# Nanobody mutations against a Sphingobacterium response regulator

The target is a response regulator from Sphingobacterium.

Target sequence: MKKRILIIDDKPAIGQLISIYLGNDYETHTVLSAVSAMEWLHNKNTVDLIISDYSMPEMNGFEFLMLLKGNELFKHIPIIFLSGEDSTATRIKLLENGADDFILKPFNPMELRLRINKALK

Starting nanobody, numbered sequentially: QVQLVESGGGLVQAEGSLRLSCLVSGDLGIVDILGWYRQAPGKQREFVARISGSGSTYYADSVRGRFTISKDNSKKTLYLQMGSLQPEDTAVYYCRLFSTLLYWGQGTQVTVSS

Here is the predicted structure of the unmutated complex.
């Protein structure tokens, strides 16, 4: 059974690119905001992994992480952040609060696949 | 269970001000996020502003500089101070809570006359 991945990026082109990289080996669903992701998860949808942008207008990646990890239904879902921000402080903050990985944009598709496989273990 | 009850809507002249309140009945978590949305007639509901558990705020471009979101944790009340109101701000305004569950308020009507 294919693993299911939720992709969150406010730029549709980025979500499409990630979905293309992953589509044959994974079942992917893309949303354009953390708010939409929360709504989708609460609509009884299940995923094995979340890939999320950090900088998003209505709810940023850290706020999303805190809601996810504070919820018994969702706290077990591994989450990888993709960010254009090269900030050691932001990376540490996310990892300390339960994020599984952090990948700087632009990213290599093979590296992304390897880190996804590691998070799904 | 959590309930959200908005109040403070009404009729106001253009360039006027109005303050909306949203009372949170029940538990409000430390990381919970509160926000305001609005729906004008014939349009989809749209984001207005949000405030995080830490007090960090964010606004839609259409209201930035005119509206101020705030909260009083001791009163479990979310506020929206609306200034420089224009007819395009006419809408039903909804309180929203992001917690273990997602909640909407009933809405309060704001009407801005030209």
């Amino acid at each position: 059974m294919k693993k299911r991945i939720l992709i969150i990026d406010d730029k549709p082109a980025i979500g499409q690119l990630i979905s293309i990289y992953l589509g044959n080996d994974y079942e992917t669903h893309t949303v354009l905001s953390a708010v939409s992701a929360m709504e989708w998860l609460h609509n009884k949808n299940t995923v094995d992994l979340i890939i999320s942008d950090y900088s998003m207008p209505e709810m940023n990646g850290f706020e999303f992480l805190m809601l996810l990890k504070g919820n018994e239904l969702f706290k077990h879902i591994p989450i990888i952040f993709l960010s254009g921000e090269d900030s050691t402080a932001t990376r540490i903050k996310l990892l300390e609060n339960g994020a599984d990985d952090f990948i700087l944009k632009p990213f290599n598709p093979m590296e992304l696949r390897l880190r996804i496989n590691k998070a799904l273990k | 269970q959590v309930q959200l009850v908005e109040s403070g809507g009404g009729l106001v002249q253009a360039e006027g001000s109005l303050r909306l309140s949203c009372l949170v009945s029940g538990d409000l978590g430390i990381v919970d996020i509160l926000g305001w949305y609005r729906q004008a007639p014939g349009k989809q509901r749209e984001f207005v502003a949000r405030i995080s558990g830490s007090g960090s705020t964010y606004y839609a471009d259409s209201v930035r500089g005119r509206f101020t979101i705030s909260k009083d944790n001791s009163k479990k009340t979310l506020y929206l101070q609306m200034g420089s109101l224009q007819p395009e701000d006419t809408a039903v305004y909804y309180c929203r809570l992001f917690s273990t569950l997602l909640y909407w308020g009933q809405g309060t009507q704001v009407t801005v006359s030209s």

All structures and binding effects here are computed rather than measured, and may be mistaken.

## V31I

The binder's V31, in CDR1, rests against target M66. With V31I, how would the binder fare relative to its parent, the best design so far?

Result: Likely worse. The variant has no reliable modelled pose. Isoleucine is just a slightly larger branched hydrophobe, and the contacts do not explain the setback.

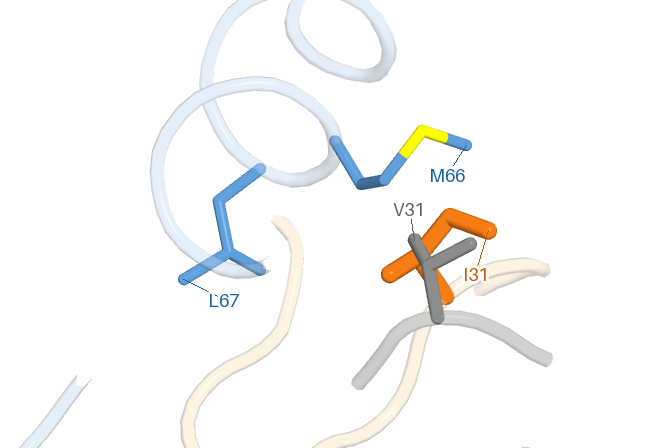
V31I near target M66 and L67, with the old side chain gray, the new one orange and target residues blue. In every panel, a dashed line is a polar contact in that particular model; the text counts only contacts that most of the models share.

## V31F

Is a variant with phenylalanine replacing that valine beside target M66 better, worse or the same?

Result: Far better, by prediction, and it becomes the parent. F31 lies against target F62, E63, M66 and L67, so the ring probably covers a largely hydrophobic helical patch that valine only reached the edge of. The pose shifts: binder R50 gains a salt bridge to target E58, while binder Y37 loses its hydrogen bond there.

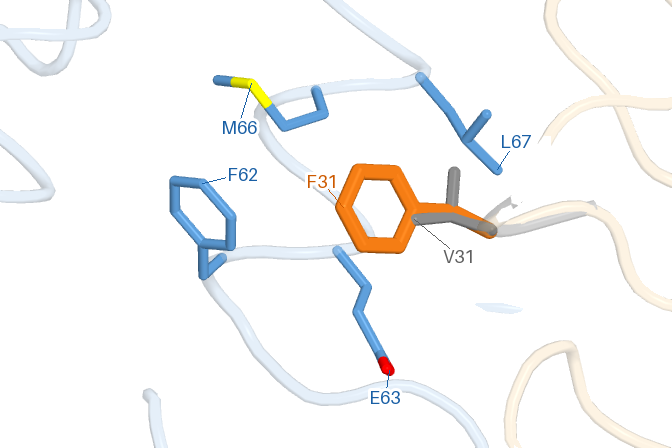
V31F with target F62, E63, M66 and L67, the old binder overlaid on the new pose.

## R50Y

In CDR2, R50 touches target V35 and forms that salt bridge with E58. Is R50Y likely to gain or lose affinity?

Result: Likely to lose a great deal. No dependable pose emerges. A rigid ring may be unable to present a polar group to the target's E58 loop as arginine does.

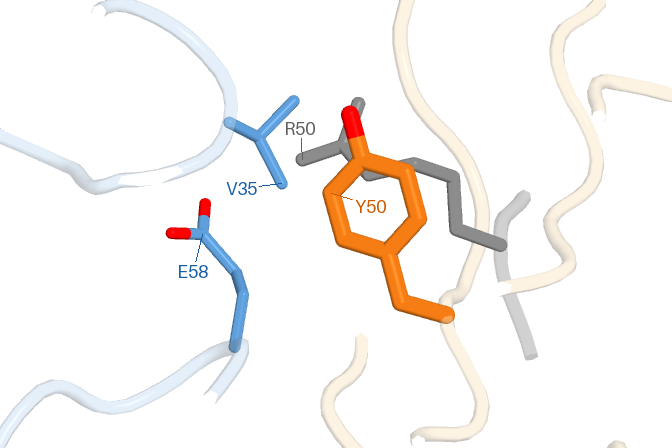
R50Y beside target V35 and E58.

## F98K

The binder's F98, in CDR3, leans on target V35 and E39. How would F98K compare with the parent?

Result: Likely far worse, with the binder's placement uncertain. Lysine could in principle pair with target E39, but the ring's broad nonpolar face seems to matter more.

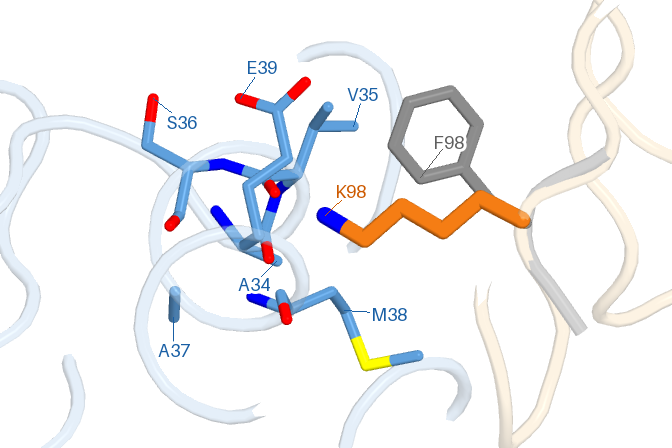
F98K laid onto the parent's pose, near target V35, M38 and E39.

## I33N + S99I + L102K

In CDR1, I33 contacts target E58 and M59. In CDR3, S99 grazes target M38 and L67, while L102 meets M38, E39 and H42. Is this variant better, worse or the same?

Result: Predicted to be far worse, with no settled pose. Making two hydrophobic contact residues polar is a plausible cause, though no single mutation can be blamed.

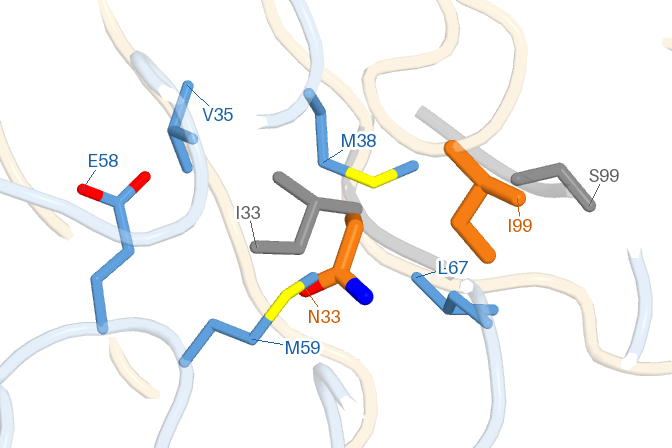
I33N and S99I laid onto the parent's pose, near target M38, E58, M59 and L67.

## F98V + L101I + L102N

Within CDR3, F98 touches target V35 and E39, L101 brushes H42 and N71, and L102 lies along M38, E39 and H42. Should affinity rise or fall?

Result: It is expected to fall sharply, and the complex cannot be modelled reliably. F98V and L102N both remove nonpolar surface facing one target helix, but their effects cannot be separated from each other or from L101I.

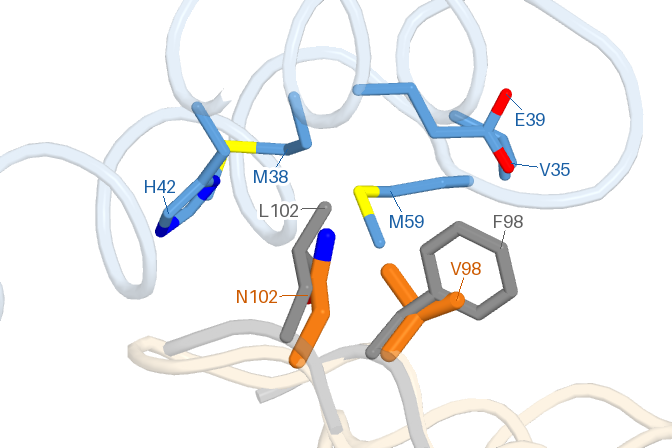
F98V and L102N near target V35, M38, E39 and H42.

## T100L

In CDR3, T100 hydrogen-bonds through its backbone to target H42 and N71 and touches L67 and G70. How would the binder fare with leucine here?

Result: Likely far worse. The backbone bonds survive, but L100 rests on target G70 and N71 and loses L67, while binder L102 loses target M38. The longer side chain may unsettle the loop's fit.

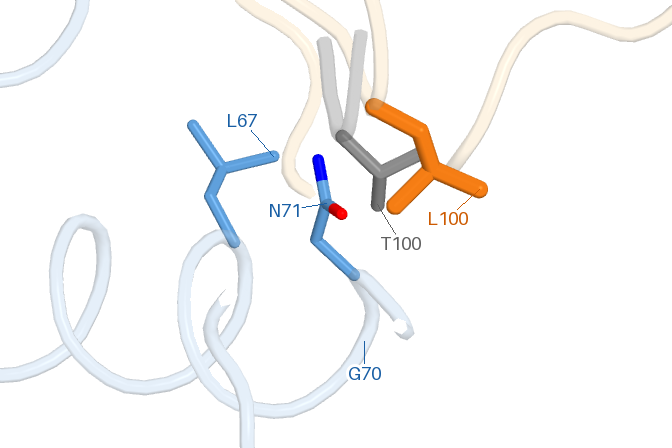
T100L beside target L67, G70 and N71.

## Y58R

The binder's Y58, in CDR2, lies against the target's E58 and hydrogen-bonds to its backbone. Is Y58R better, worse or the same?

Result: Far worse, as modelled. R58 bonds to the backbone of target M56 and makes no salt bridge with E58. The pose shifts, and despite gains elsewhere, binder F31 loses target E63 and L67, which may account for the cost.

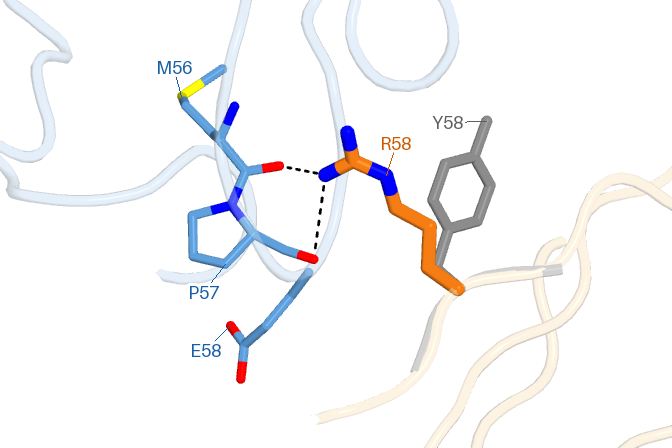
Y58R near target M56, P57 and E58, the old binder overlaid on the new pose.

## F31K

The CDR1 ring of F31 covers target F62, E63, M66 and L67. Is F31K likely to gain or lose affinity?

Result: Likely to lose heavily, and no trustworthy pose is found. Even with target E63 nearby, a charged side chain appears ill suited to this mostly nonpolar patch.

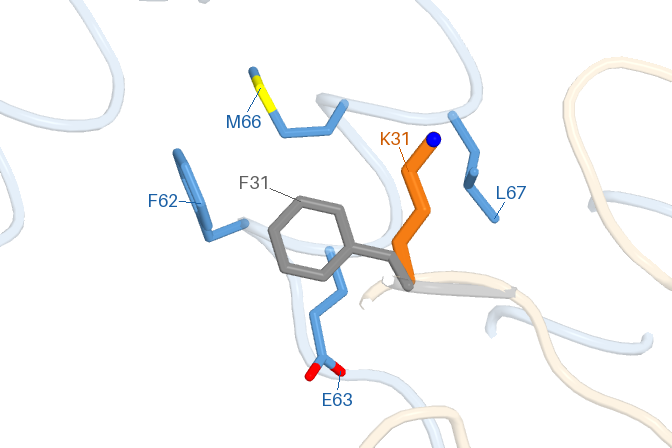
F31K laid onto the parent's pose, by target F62, E63, M66 and L67.

## S52H

In CDR2, S52 makes only glancing contact with target E58. How would S52H fare against the parent?

Result: Likely far worse, with no clear binding arrangement. Light contact need not mean spare room: a larger side chain may disturb how CDR2 meets the target's loop.

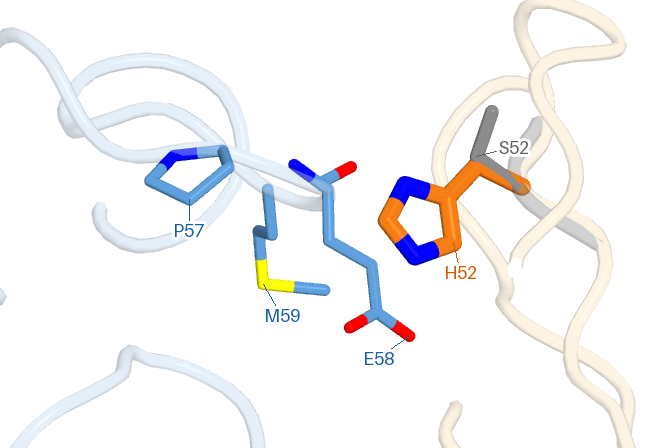
S52H laid onto the parent's pose, near target P57, E58 and M59.

## R50I

The binder's R50 reaches from CDR2 to target V35 and pairs with E58. Is isoleucine here better, worse or the same?

Result: Predicted to be far worse, and the pose is unresolved. Isoleucine might suit target V35, but its side chain offers E58 neither a charge nor a hydrogen bond.

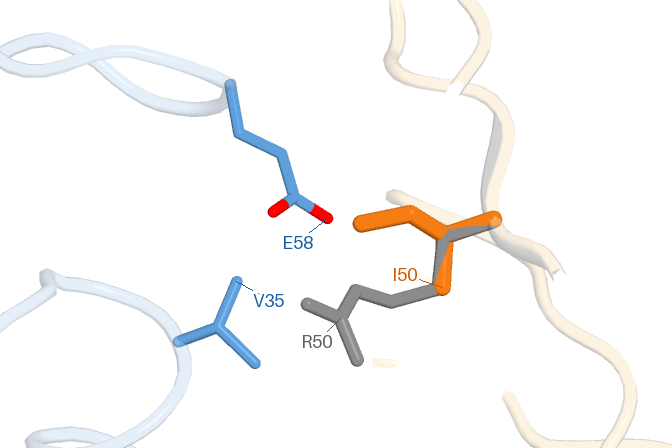
R50I laid onto the parent's pose, beside target V35 and E58.

## F98Y + T100P + L101K

In CDR3, F98 meets target V35 and E39, T100 bonds through its backbone to H42 and N71, and L101 skims those same residues. Should this variant gain or lose affinity?

Result: A large loss is expected, and the binder finds no convincing placement. Proline lacks a backbone NH and restricts the loop's shape, making T100P a suspect, though either companion could contribute.

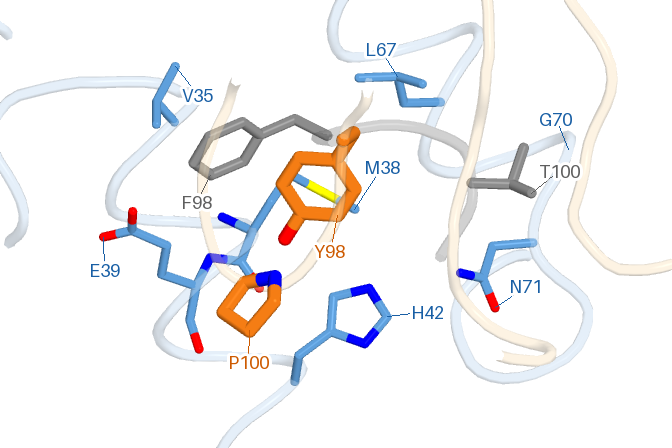
F98Y and T100P near target V35, E39, H42 and N71.

## T100A

Besides its backbone bonds, the binder's T100 touches target L67 and G70. How would alanine fare here?

Result: Likely worse, though by less than leucine. A100 keeps the bonds to target H42 and N71 and touches G70 and N71, but both it and binder F31 lose target L67. Threonine's intermediate size and branching may fit best.

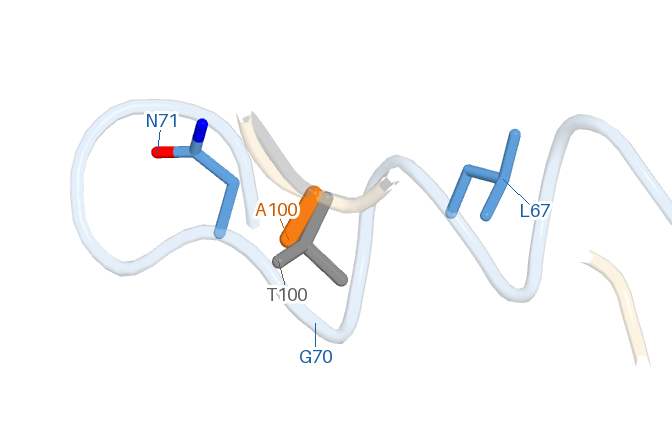
T100A beside target L67, G70 and N71.

## R50N

The parent's R50 contacts target V35 and salt-bridges to E58. Is R50N better, worse or the same?

Result: Better, by prediction, and it becomes the parent. N50 hydrogen-bonds to the backbone of target E58 in a shifted pose. Binder I33 gains target L67, framework F47 gains E58, and S52 bonds to E63, although F31 loses E63 and L67. The salt bridge thus seems dispensable when a compact polar residue engages the loop another way.

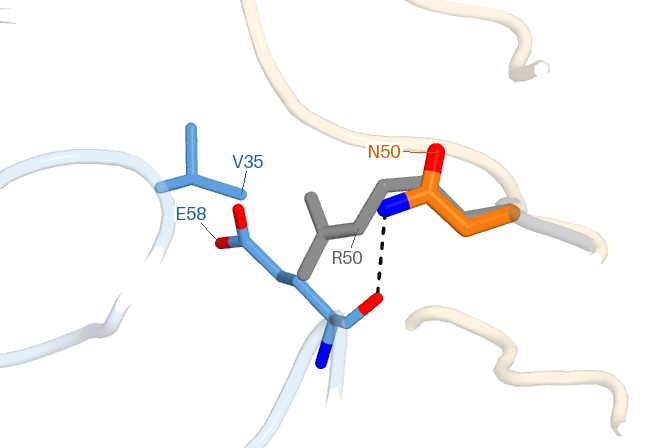
R50N near target V35 and E58, the old binder overlaid on the new pose.

## F98L

In this parent, the binder's F98 rests on target V35 and M59. Is F98L likely to gain or lose affinity?

Result: Likely to lose substantially. L98 keeps target V35 but trades M59 for M38. Binder F31 gains contacts, yet N50, I33 and F47 lose those they had just acquired. Hydrophobicity alone seems insufficient, so the ring's size or flatness probably matters.

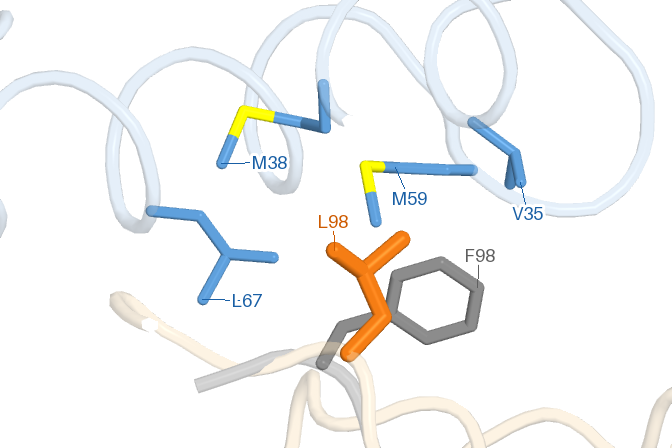
F98L among target V35, M38, M59 and L67.

## F31W + Y58N + T100H

The binder's F31 now touches only target M66. Its Y58 lies against target E58, M59 and E63 and hydrogen-bonds to N60 and E63, while its T100 makes backbone bonds to H42 and N71. How would this variant fare?

Result: Likely far worse. W31 adds target F62 and H100 keeps the backbone bonds, but N58 only grazes target E58 and E63. Binder S52 also loses its bond to E63. Losing tyrosine's network may explain the decline, though no mutation is isolated.

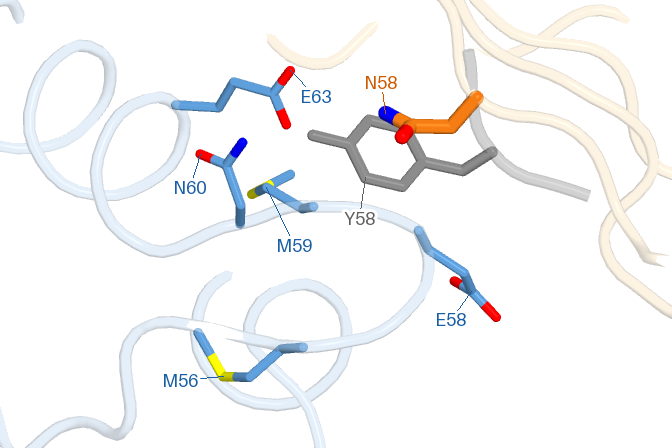
Y58N near target E58, M59, N60 and E63.

## N50R + Y58P + L101G

In CDR2, N50 bonds to the backbone of target E58, and Y58 engages target E58, M59, N60 and E63. In CDR3, L101 brushes target H42. Is this variant better, worse or the same?

Result: Predicted to be better, and it becomes the parent. The pose shifts, R50 recovers target V35 and the E58 salt bridge, and binder F31 regains target F62 and E63. P58 rests against target E58, while G101 stays peripheral.

Since N50R restores an earlier residue, the advance over the V31F design points to Y58P, L101G or both. They may help the loops settle, but the contacts do not show how.

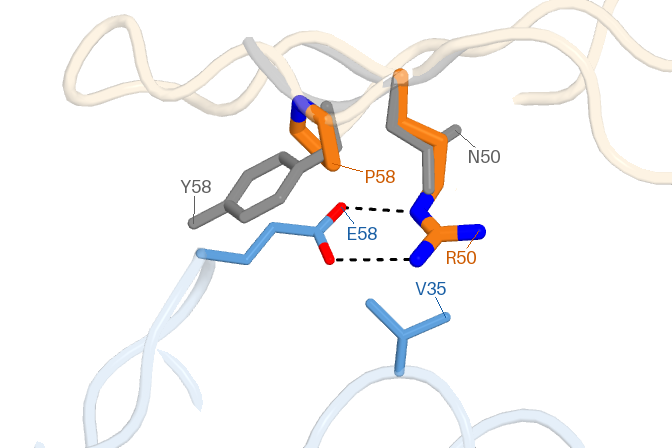
Y58P and N50R near target V35 and E58, the old binder overlaid on the new pose.

## S52R

The binder's S52 now sits against target E58. Should S52R gain or lose affinity?

Result: It is expected to lose considerably. R52 forms a salt bridge with target E63 and bonds to the backbone of E58, but binder F98 loses target M38 and T100 loses L67. The added bulk may buy polar contacts at the expense of CDR3's fit.

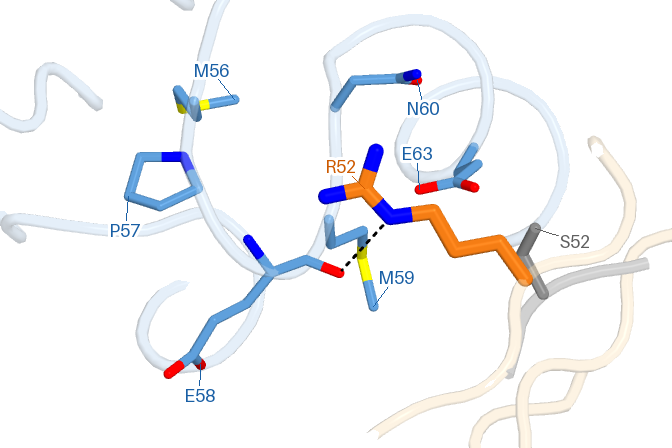
S52R near target E58 and E63, the old binder overlaid on the new pose.

## What the predictions favor

The best design carries V31F + Y58P + L101G, with R50 restored. It is predicted to bind far better than the starting nanobody, and its interface is modelled with confidence.

Final sequence: QVQLVESGGGLVQAEGSLRLSCLVSGDLGIFDILGWYRQAPGKQREFVARISGSGSTPYADSVRGRFTISKDNSKKTLYLQMGSLQPEDTAVYYCRLFSTGLYWGQGTQVTVSS

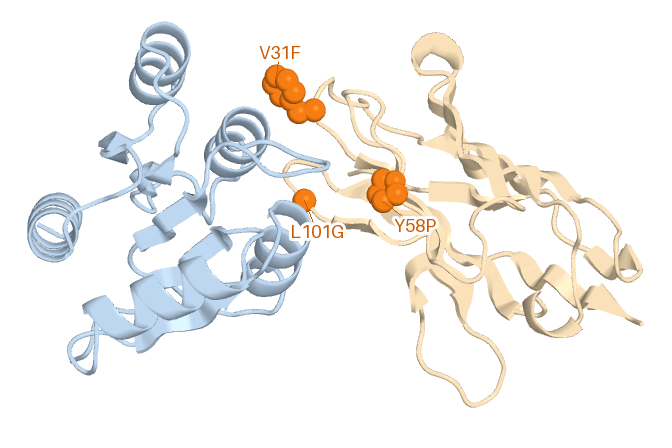
The final complex, with the target pale blue, the binder pale orange and side chains that differ from the start as orange spheres.

The predictions favor phenylalanine at two binder positions: 31, against target F62, E63 and M66, and 98, against V35, M38 and E39. Lysine fares poorly at both, as do isoleucine at 31 and leucine at 98. Binder I33 covers target E58 and M59, L102 covers M38, E39 and H42, and R96 pairs with E39. These are sensible to retain, though none is varied alone.

At the target's E58 loop, the models prefer arginine or asparagine at binder position 50, and reject tyrosine and isoleucine. Position 52 does better with small serine than with histidine or arginine. Position 58 accepts tyrosine, or proline alongside R50 and G101, but arginine does badly there. Threonine suits position 100, touching target L67 and G70 while its backbone bonds to N71.

Above all, the predictions argue against giving up the aromatic contacts at 31 and 98, or adding positive charge simply because a target glutamate is close.